# Editing a minibinder against a Nocardia mRNA interferase

The surface this binder covered on its target, an mRNA interferase from Nocardia, was a patch of helix, strand and loop where hydrophobic side chains lay among polar and charged ones. The binder was a helical miniprotein of 89 residues. All structures and binding effects here were computed, and none were measured.

Target sequence: MSAASRFRPGDVVWTDLSPTKGREQRGRRPAVIISTTDYLRAVRDLVIVVPVTTTDRAWPHHVRLRGEAVGLKASFAMTEQPRTISTARIAGIAGTVDARTLGAIRRWISDFAVMEA

Starting binder: MSKKEKKEKLKKLFRMFRLAIYLLFTAIPDPEISKELLKALDESVRTGDAEPLINAFEKYSDYEGESIDNARKLIKKLKEFIEKIKKEQ

A model of the two together, with the target as the first chain:
């Protein structure tokens, strides 16, 4: 019996997070899982993700994806927009970013999402 | 297990759940509800005591919305782990 989550930190996943208005009623958007291994083991149905864009705005907090990531296009994690989503919104795993990329994403999240003491 | 050891386990548990709950609360459309729940979360994380978070959240058991529905799921899981820690020998 598996005790491990299906997902790993750094996985790039296709998510059904698109607005209902747009080009299609069902849109998939890439996102990077930033949940820790311990969190993923403890909580199977909710993950923390950072959405991905192919638009290069040259902002330092839009972290370029490296590793076995989705597609051939340059893609950027928009670290100012983290979300907690249901795994029911995940349509599949497209790849995994390398450890350096995941660390950079998490450092920006730490800078943005600090709760004041 | 000593009371001190249980308190440290609870603090570690809160740190593990903190960001996920924080993000769900910030996504609640009503800013007054979001603010109250974030304040309660912060107190629970600082003290390792779940009661501020749970008491504040229970006021909104009838509210609807994807973020608050997901928060219900996450807080239910958190409650399960808290009970396990309290029952540890």
């Amino acid at each position: 019996m598996s005790a491990a989550s299906r997902f790993r930190p750094g996985d790039v996943v296709w998510t059904d997070l698109s607005p209902t208005k747009g080009r299609e009623q069902r849109g998939r958007r890439p996102a990077v899982i930033i949940s820790t291994t311990d969190y993923l083991r403890a909580v199977r149905d909710l993950v923390i993700v950072v959405p991905v864009t192919t638009t290069d705005r040259a902002w330092p907090h839009h972290v370029r994806l490296r590793g076995e990531a989705v597609g051939l296009k340059a893609s950027f994690a928009m670290t100012e927009q983290p979300r907690t989503i249901s795994t029911a919104r995940i349509a599949g795993i497209a790849g995994t970013v390398d450890a350096r990329t995941l660390g950079a994403i998490r450092r920006w999240i730490s800078d943005f999402a600090v709760m004041e003491a | 297990m000593s009371k001190k050891e249980k308190k440290e386990k609870l603090k570690k548990l809160f740190r593990m759940f903190r960001l996920a709950i924080y993000l769900l609360f910030t996504a609640i459309p009503d800013p007054e509800i979001s603010k109250e729940l974030l304040k309660a979360l912060d107190e629970s994380v600082r003290t390792g005591d779940a009661e501020p978070l749970i008491n504040a959240f229970e006021k909104y058991s009838d509210y609807e919305g994807e973020s608050i529905d997901n928060a219900r799921k996450l807080i239910k899981k958190l409650k399960e782990f808290i009970e396990k820690i309290k029952k540890e020998q």

Helix 1 of the binder lay against target residues including Y39, I48 and P82 to T84, while helix 4 met the target's A42, V43, L46 and R89. Each variant was made from, and compared with, the best design up to that point, called the template.

## M to I at position 16

The binder's M16, in helix 1, rested against target D38 and Y39. With isoleucine there, binding was expected to increase over the starting design, and this variant became the template.

I16 kept both neighbors, and binder F17 gained a contact with target A42. Isoleucine branches close to the backbone and is less flexible than methionine, which may have helped seat this turn of the helix.

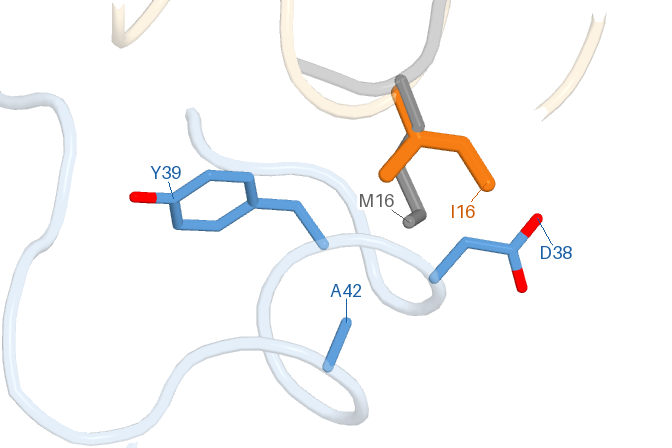
M to I at position 16, with the old side chain gray, the new one orange, and target D38, Y39 and A42 blue. Only one of the repeated predictions is pictured each time, with dashes for its possible hydrogen bonds; the text follows the consensus of the predictions, so the two can differ.

## A to L at position 20

A20, in the binder's helix 1, touched target Y39 and I48, and its backbone hydrogen-bonded to target T84. Carrying leucine, the design was predicted to bind much more weakly than the template.

No reliable bound arrangement emerged. Leucine's forked side chain may have been the wrong shape for a spot where the backbone approached the target so closely.

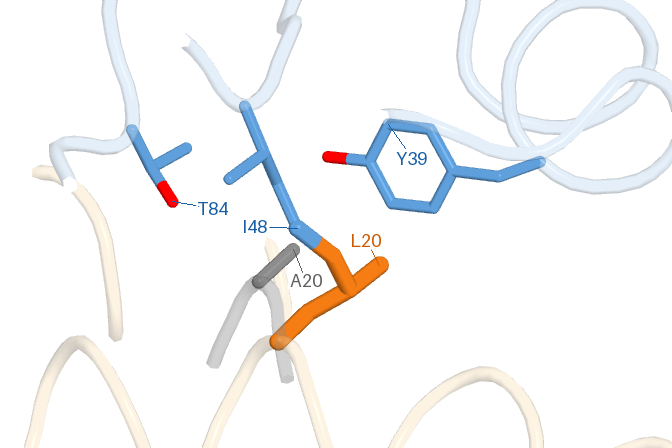
A to L at position 20, with target Y39, I48 and T84.

## L to N at position 19

The binder's L19, also in helix 1, leaned on target I48. Taken on its own, asparagine appeared to strongly disfavor predicted binding.

The variant could not be placed on the target with confidence. A polar amide is a poor partner for isoleucine, so the edit probably removed a useful hydrophobic contact.

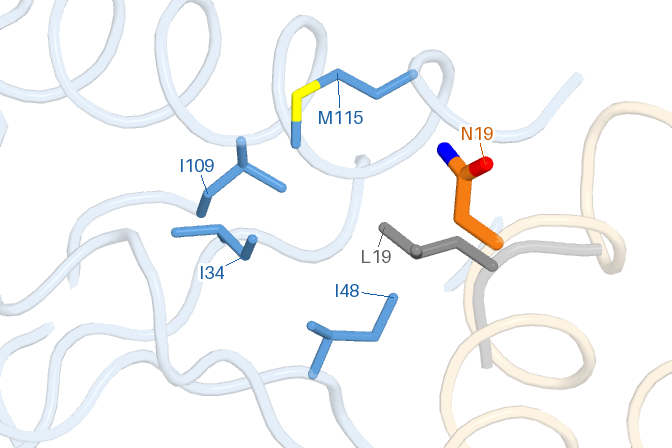
L to N at position 19, with target I34, I48, I109 and M115.

## L to S at position 24

Further along helix 1, the binder's L24 lay against target T84. Once serine replaced it, binding was expected to fall far below the template's.

S24 only grazed T84, although binder K73 now rested on target L46. Serine was probably too short to cover the threonine as leucine had, and the added contact did not appear to compensate.

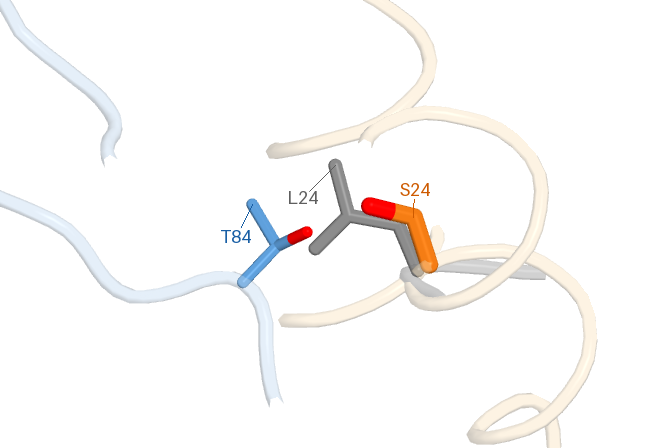
L to S at position 24, with target T84.

## K to E at position 73

K73, in the binder's helix 4, only brushed target D45 and L46. With glutamate, the design was predicted to be a far weaker binder than the template.

Its position on the target became uncertain. Swapping a positive charge for a negative one near D45 may have introduced repulsion, which does not require close packing.

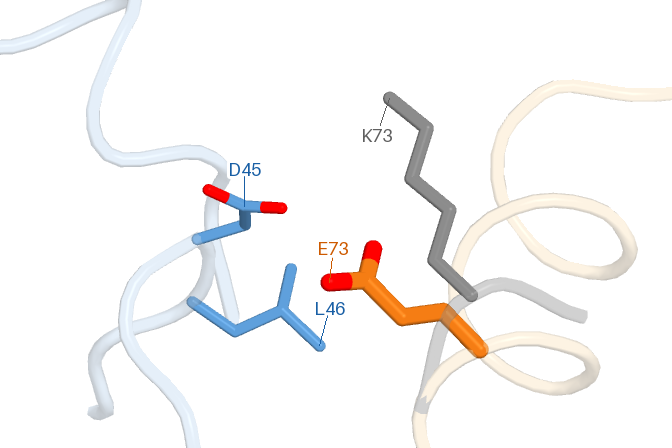
K to E at position 73, with target D45 and L46.

## T to Q at position 26

The binder's T26 sat in helix 1 without any lasting target contact. By itself, glutamine appeared to favor binding in the prediction, so Q26 joined I16 in the template.

Q26 made no consistent target contact either, leaving the gain unexplained by the interface. Glutamine generally suits helices better than threonine, so a steadier helix 1 was one possibility.

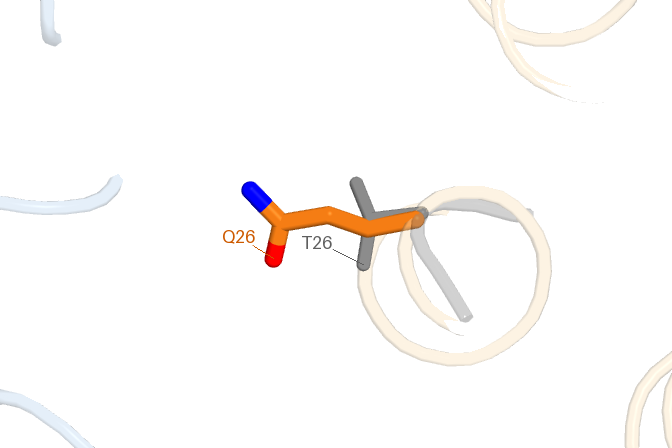
T to Q at position 26, with no target residue near enough to draw.

## A to H at position 20

The template's A20 still met target Y39 and I48 and made its backbone hydrogen bond to target T84. With histidine in its place, binding was expected to stay about level, and the template kept alanine.

H20 preserved those interactions, reached target S35 and V47, and hydrogen-bonded to S35, while binder F17 lost target A42. A larger residue could therefore fit. Its new polar bond perhaps offset the cost of accommodating the ring.

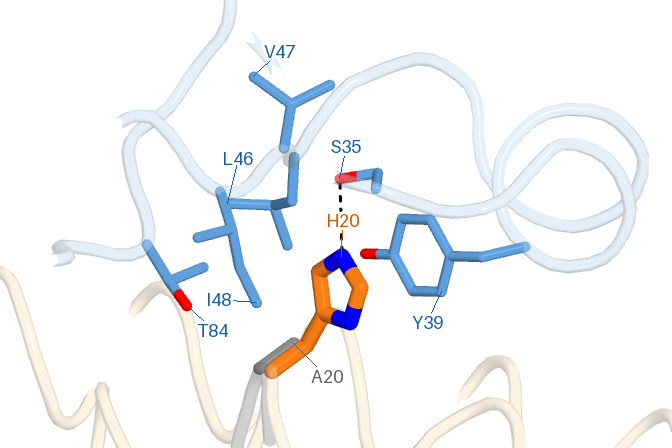
A to H at position 20, with target S35, Y39, L46, V47, I48 and T84.

## L to R at position 24

This edit replaced the binder leucine that covered target T84. Carrying arginine, the variant was predicted to bind far less well than the template.

There was no dependable complex to inspect. Since short serine and long, charged arginine both fared badly, the site probably favored leucine's moderate, nonpolar bulk.

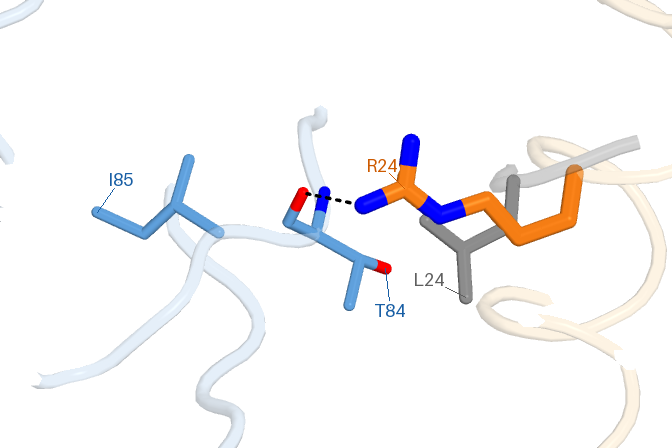
L to R at position 24, with target T84 and I85.

## K to F at position 77

The binder's K77, in helix 4, made glancing contact with target A42 and V43. Taken alone, phenylalanine appeared to disfavor computed binding.

F77 did settle against V43, so the contacts did not explain the decline. Losing a positive charge near target D45 may have cost more than the ring contributed.

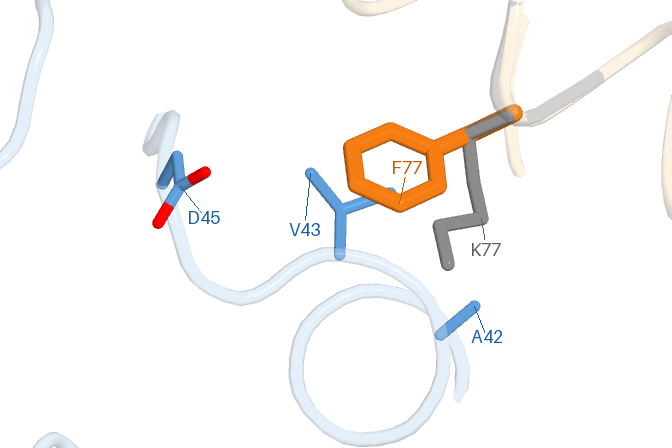
K to F at position 77, with target A42, V43 and D45.

## A to M at position 20

The binder's A20 was tucked against target Y39 and I48, beside target T84. Once methionine was substituted, binding was expected to drop sharply relative to the template.

The modelling gave no trustworthy placement. Despite its flexibility, methionine may have added bulk without a compensating hydrogen bond like histidine's.

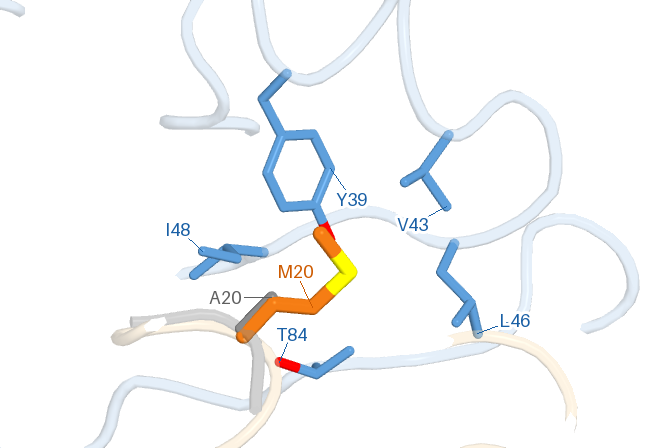
A to M at position 20, with target Y39, V43, L46, I48 and T84.

## I to L at position 16

The template's I16 contacted target D38 and Y39. With its isomer leucine, the design was predicted to be a much weaker binder.

L16 touched the same pair, but binder F17 lost target A42 and binder L74 lost target Y39. Moving the branch one carbon outward may have altered how both interface helices sat on the target.

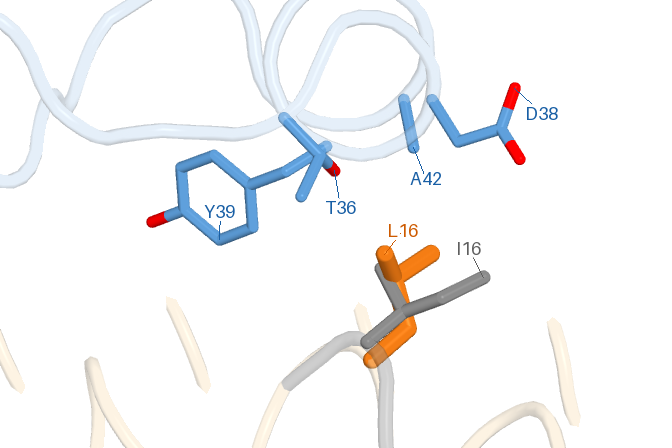
I to L at position 16, with target T36, D38, Y39 and A42.

## A to F at position 20

Here an aromatic side chain replaced the binder methyl group that faced target Y39 and I48. On its own, the edit appeared to weigh heavily against predicted binding.

No convincing binding mode was found. Phenylalanine is larger than histidine and cannot make the same hydrogen bond to target S35, so it probably crowded the site with little in return.

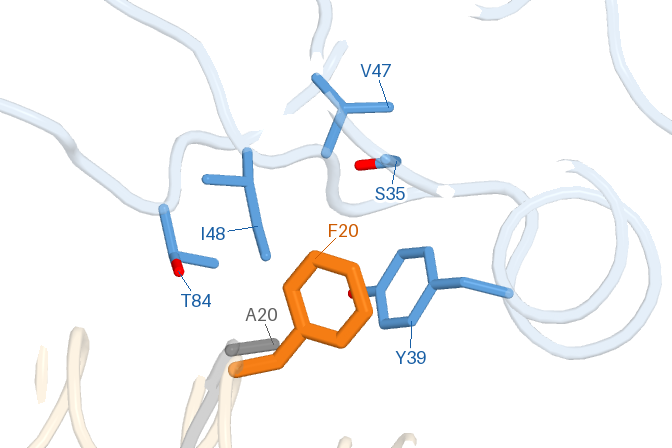
A to F at position 20, laid onto the earlier design's pose, with target S35, Y39, V47, I48 and T84.

## L to V at position 74

From helix 4, the binder's L74 reached target Y39, V43 and L46. With valine there, binding was expected to decrease greatly from the template's.

The bound geometry was left unresolved. Valine is hydrophobic but shorter and less favorable in helices, and it probably could not span this cluster.

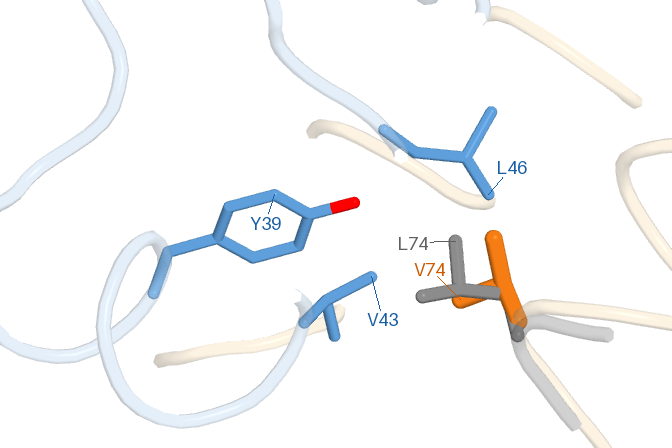
L to V at position 74, with target Y39, V43 and L46.

## L to A at position 23

The binder's L23, in helix 1, nestled against target I48, P82 and R83. Carrying alanine, the design was predicted to bind far more weakly than the template.

It had no well-defined position on the target. A lone methyl group likely left much of leucine's space unfilled.

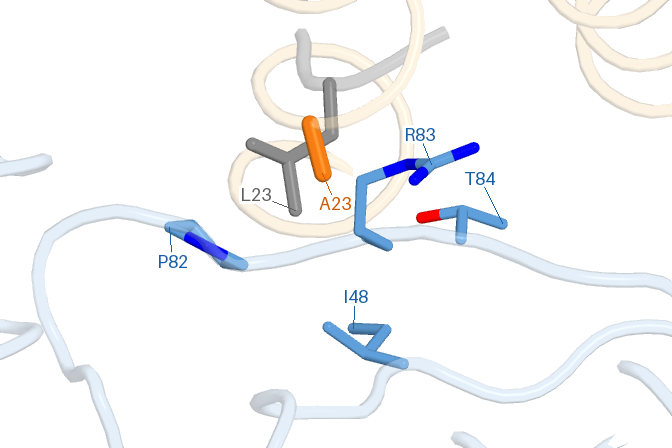
L to A at position 23, with target I48, P82, R83 and T84.

## I to M at position 16

This edit returned the binder's I16, next to target D38 and Y39, to the starting residue while keeping Q26. In isolation, the reversal appeared to disfavor modelled binding.

M16 held both contacts, but binder F17 no longer met target A42. That mirrored the first variant and suggested that isoleucine helped position its neighbor.

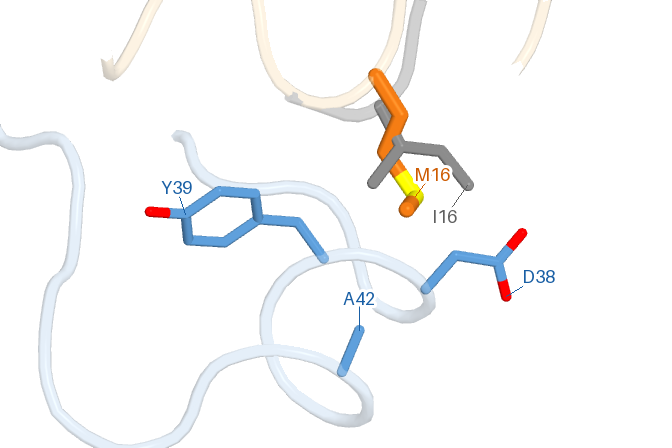
I to M at position 16, with target D38, Y39 and A42.

## L to E at position 23

The template's L23 bridged target I48, P82 and R83. Once it became glutamate, binding was expected to decline steeply.

No complex was modelled with confidence. Although R83 offered an opposite charge, burying a carboxylate beside I48 and P82 was probably costly. As with alanine, leucine's nonpolar bulk was gone.

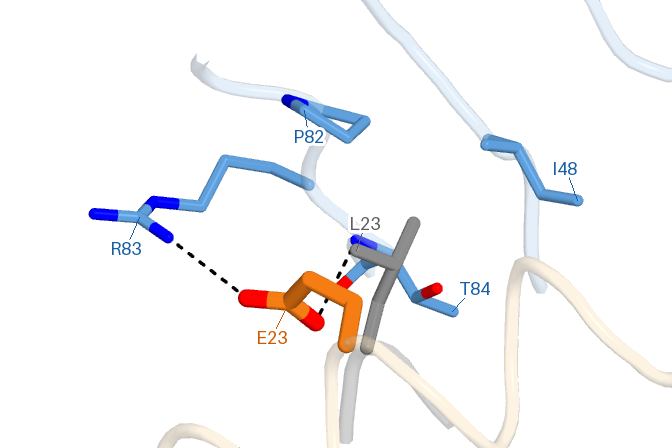
L to E at position 23, with target I48, P82, R83 and T84.

## I to E at position 16

The binder's I16 presented a nonpolar surface to target D38 and Y39. Bearing glutamate, the variant was predicted to be a far poorer binder than the template.

E16 hydrogen-bonded to target T36 but sat close to the negative D38, and binder F17 lost target A42. Repulsion and lost packing probably outweighed the new bond.

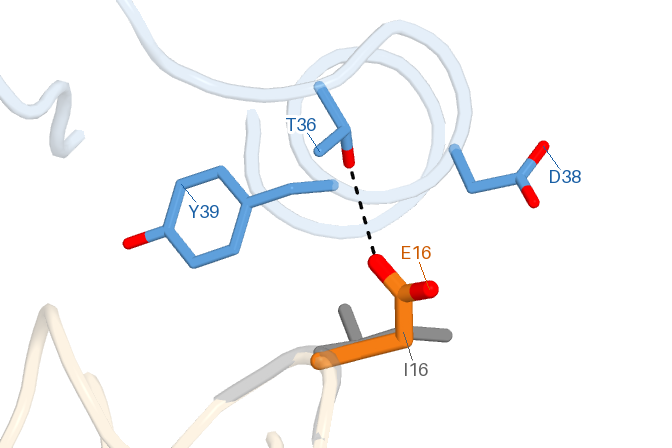
I to E at position 16, with target T36, D38 and Y39.

## The design carrying I16 and Q26

The best design overall combined M to I at position 16 with T to Q at position 26. Its interface was modelled with confidence, and it was predicted to bind far better than the start.

Final binder: MSKKEKKEKLKKLFRIFRLAIYLLFQAIPDPEISKELLKALDESVRTGDAEPLINAFEKYSDYEGESIDNARKLIKKLKEFIEKIKKEQ

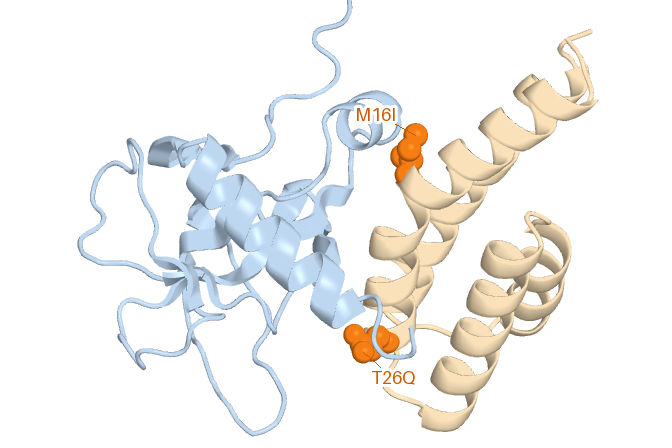
The whole final complex, with the target pale blue, the binder pale orange, and the changed side chains I16 and Q26 as orange spheres.

## What the predictions favored against this target

The predictions favored closely fitted hydrophobic side chains on two binder helices. In helix 1, L19 met target I48, L23 met target I48, P82 and R83, and L24 covered target T84. In helix 4, L74 spanned target Y39, V43 and L46. Every smaller or more polar replacement tried for these leucines brought a large predicted loss.

Binder position 16 did best with isoleucine, ahead of methionine and well ahead of leucine or glutamate. Position 20 suited alanine, or histidine with a hydrogen bond to target S35, but none of the larger nonpolar residues tried. Away from the contacts, glutamine was preferred to threonine at position 26.

The binder's F17 also touched target A42 and V43, its F81 touched target A42, its N70 met target L46, and its E66 formed a salt bridge with target R89. None of these four was edited, so their preferences remained untested.

The predictions argued against glutamate at binder positions 16 and 73, near target D38 and D45 respectively, and against phenylalanine in place of binder K77. On this surface they favored preserving side-chain shape and compatible charge over simply adding a contact.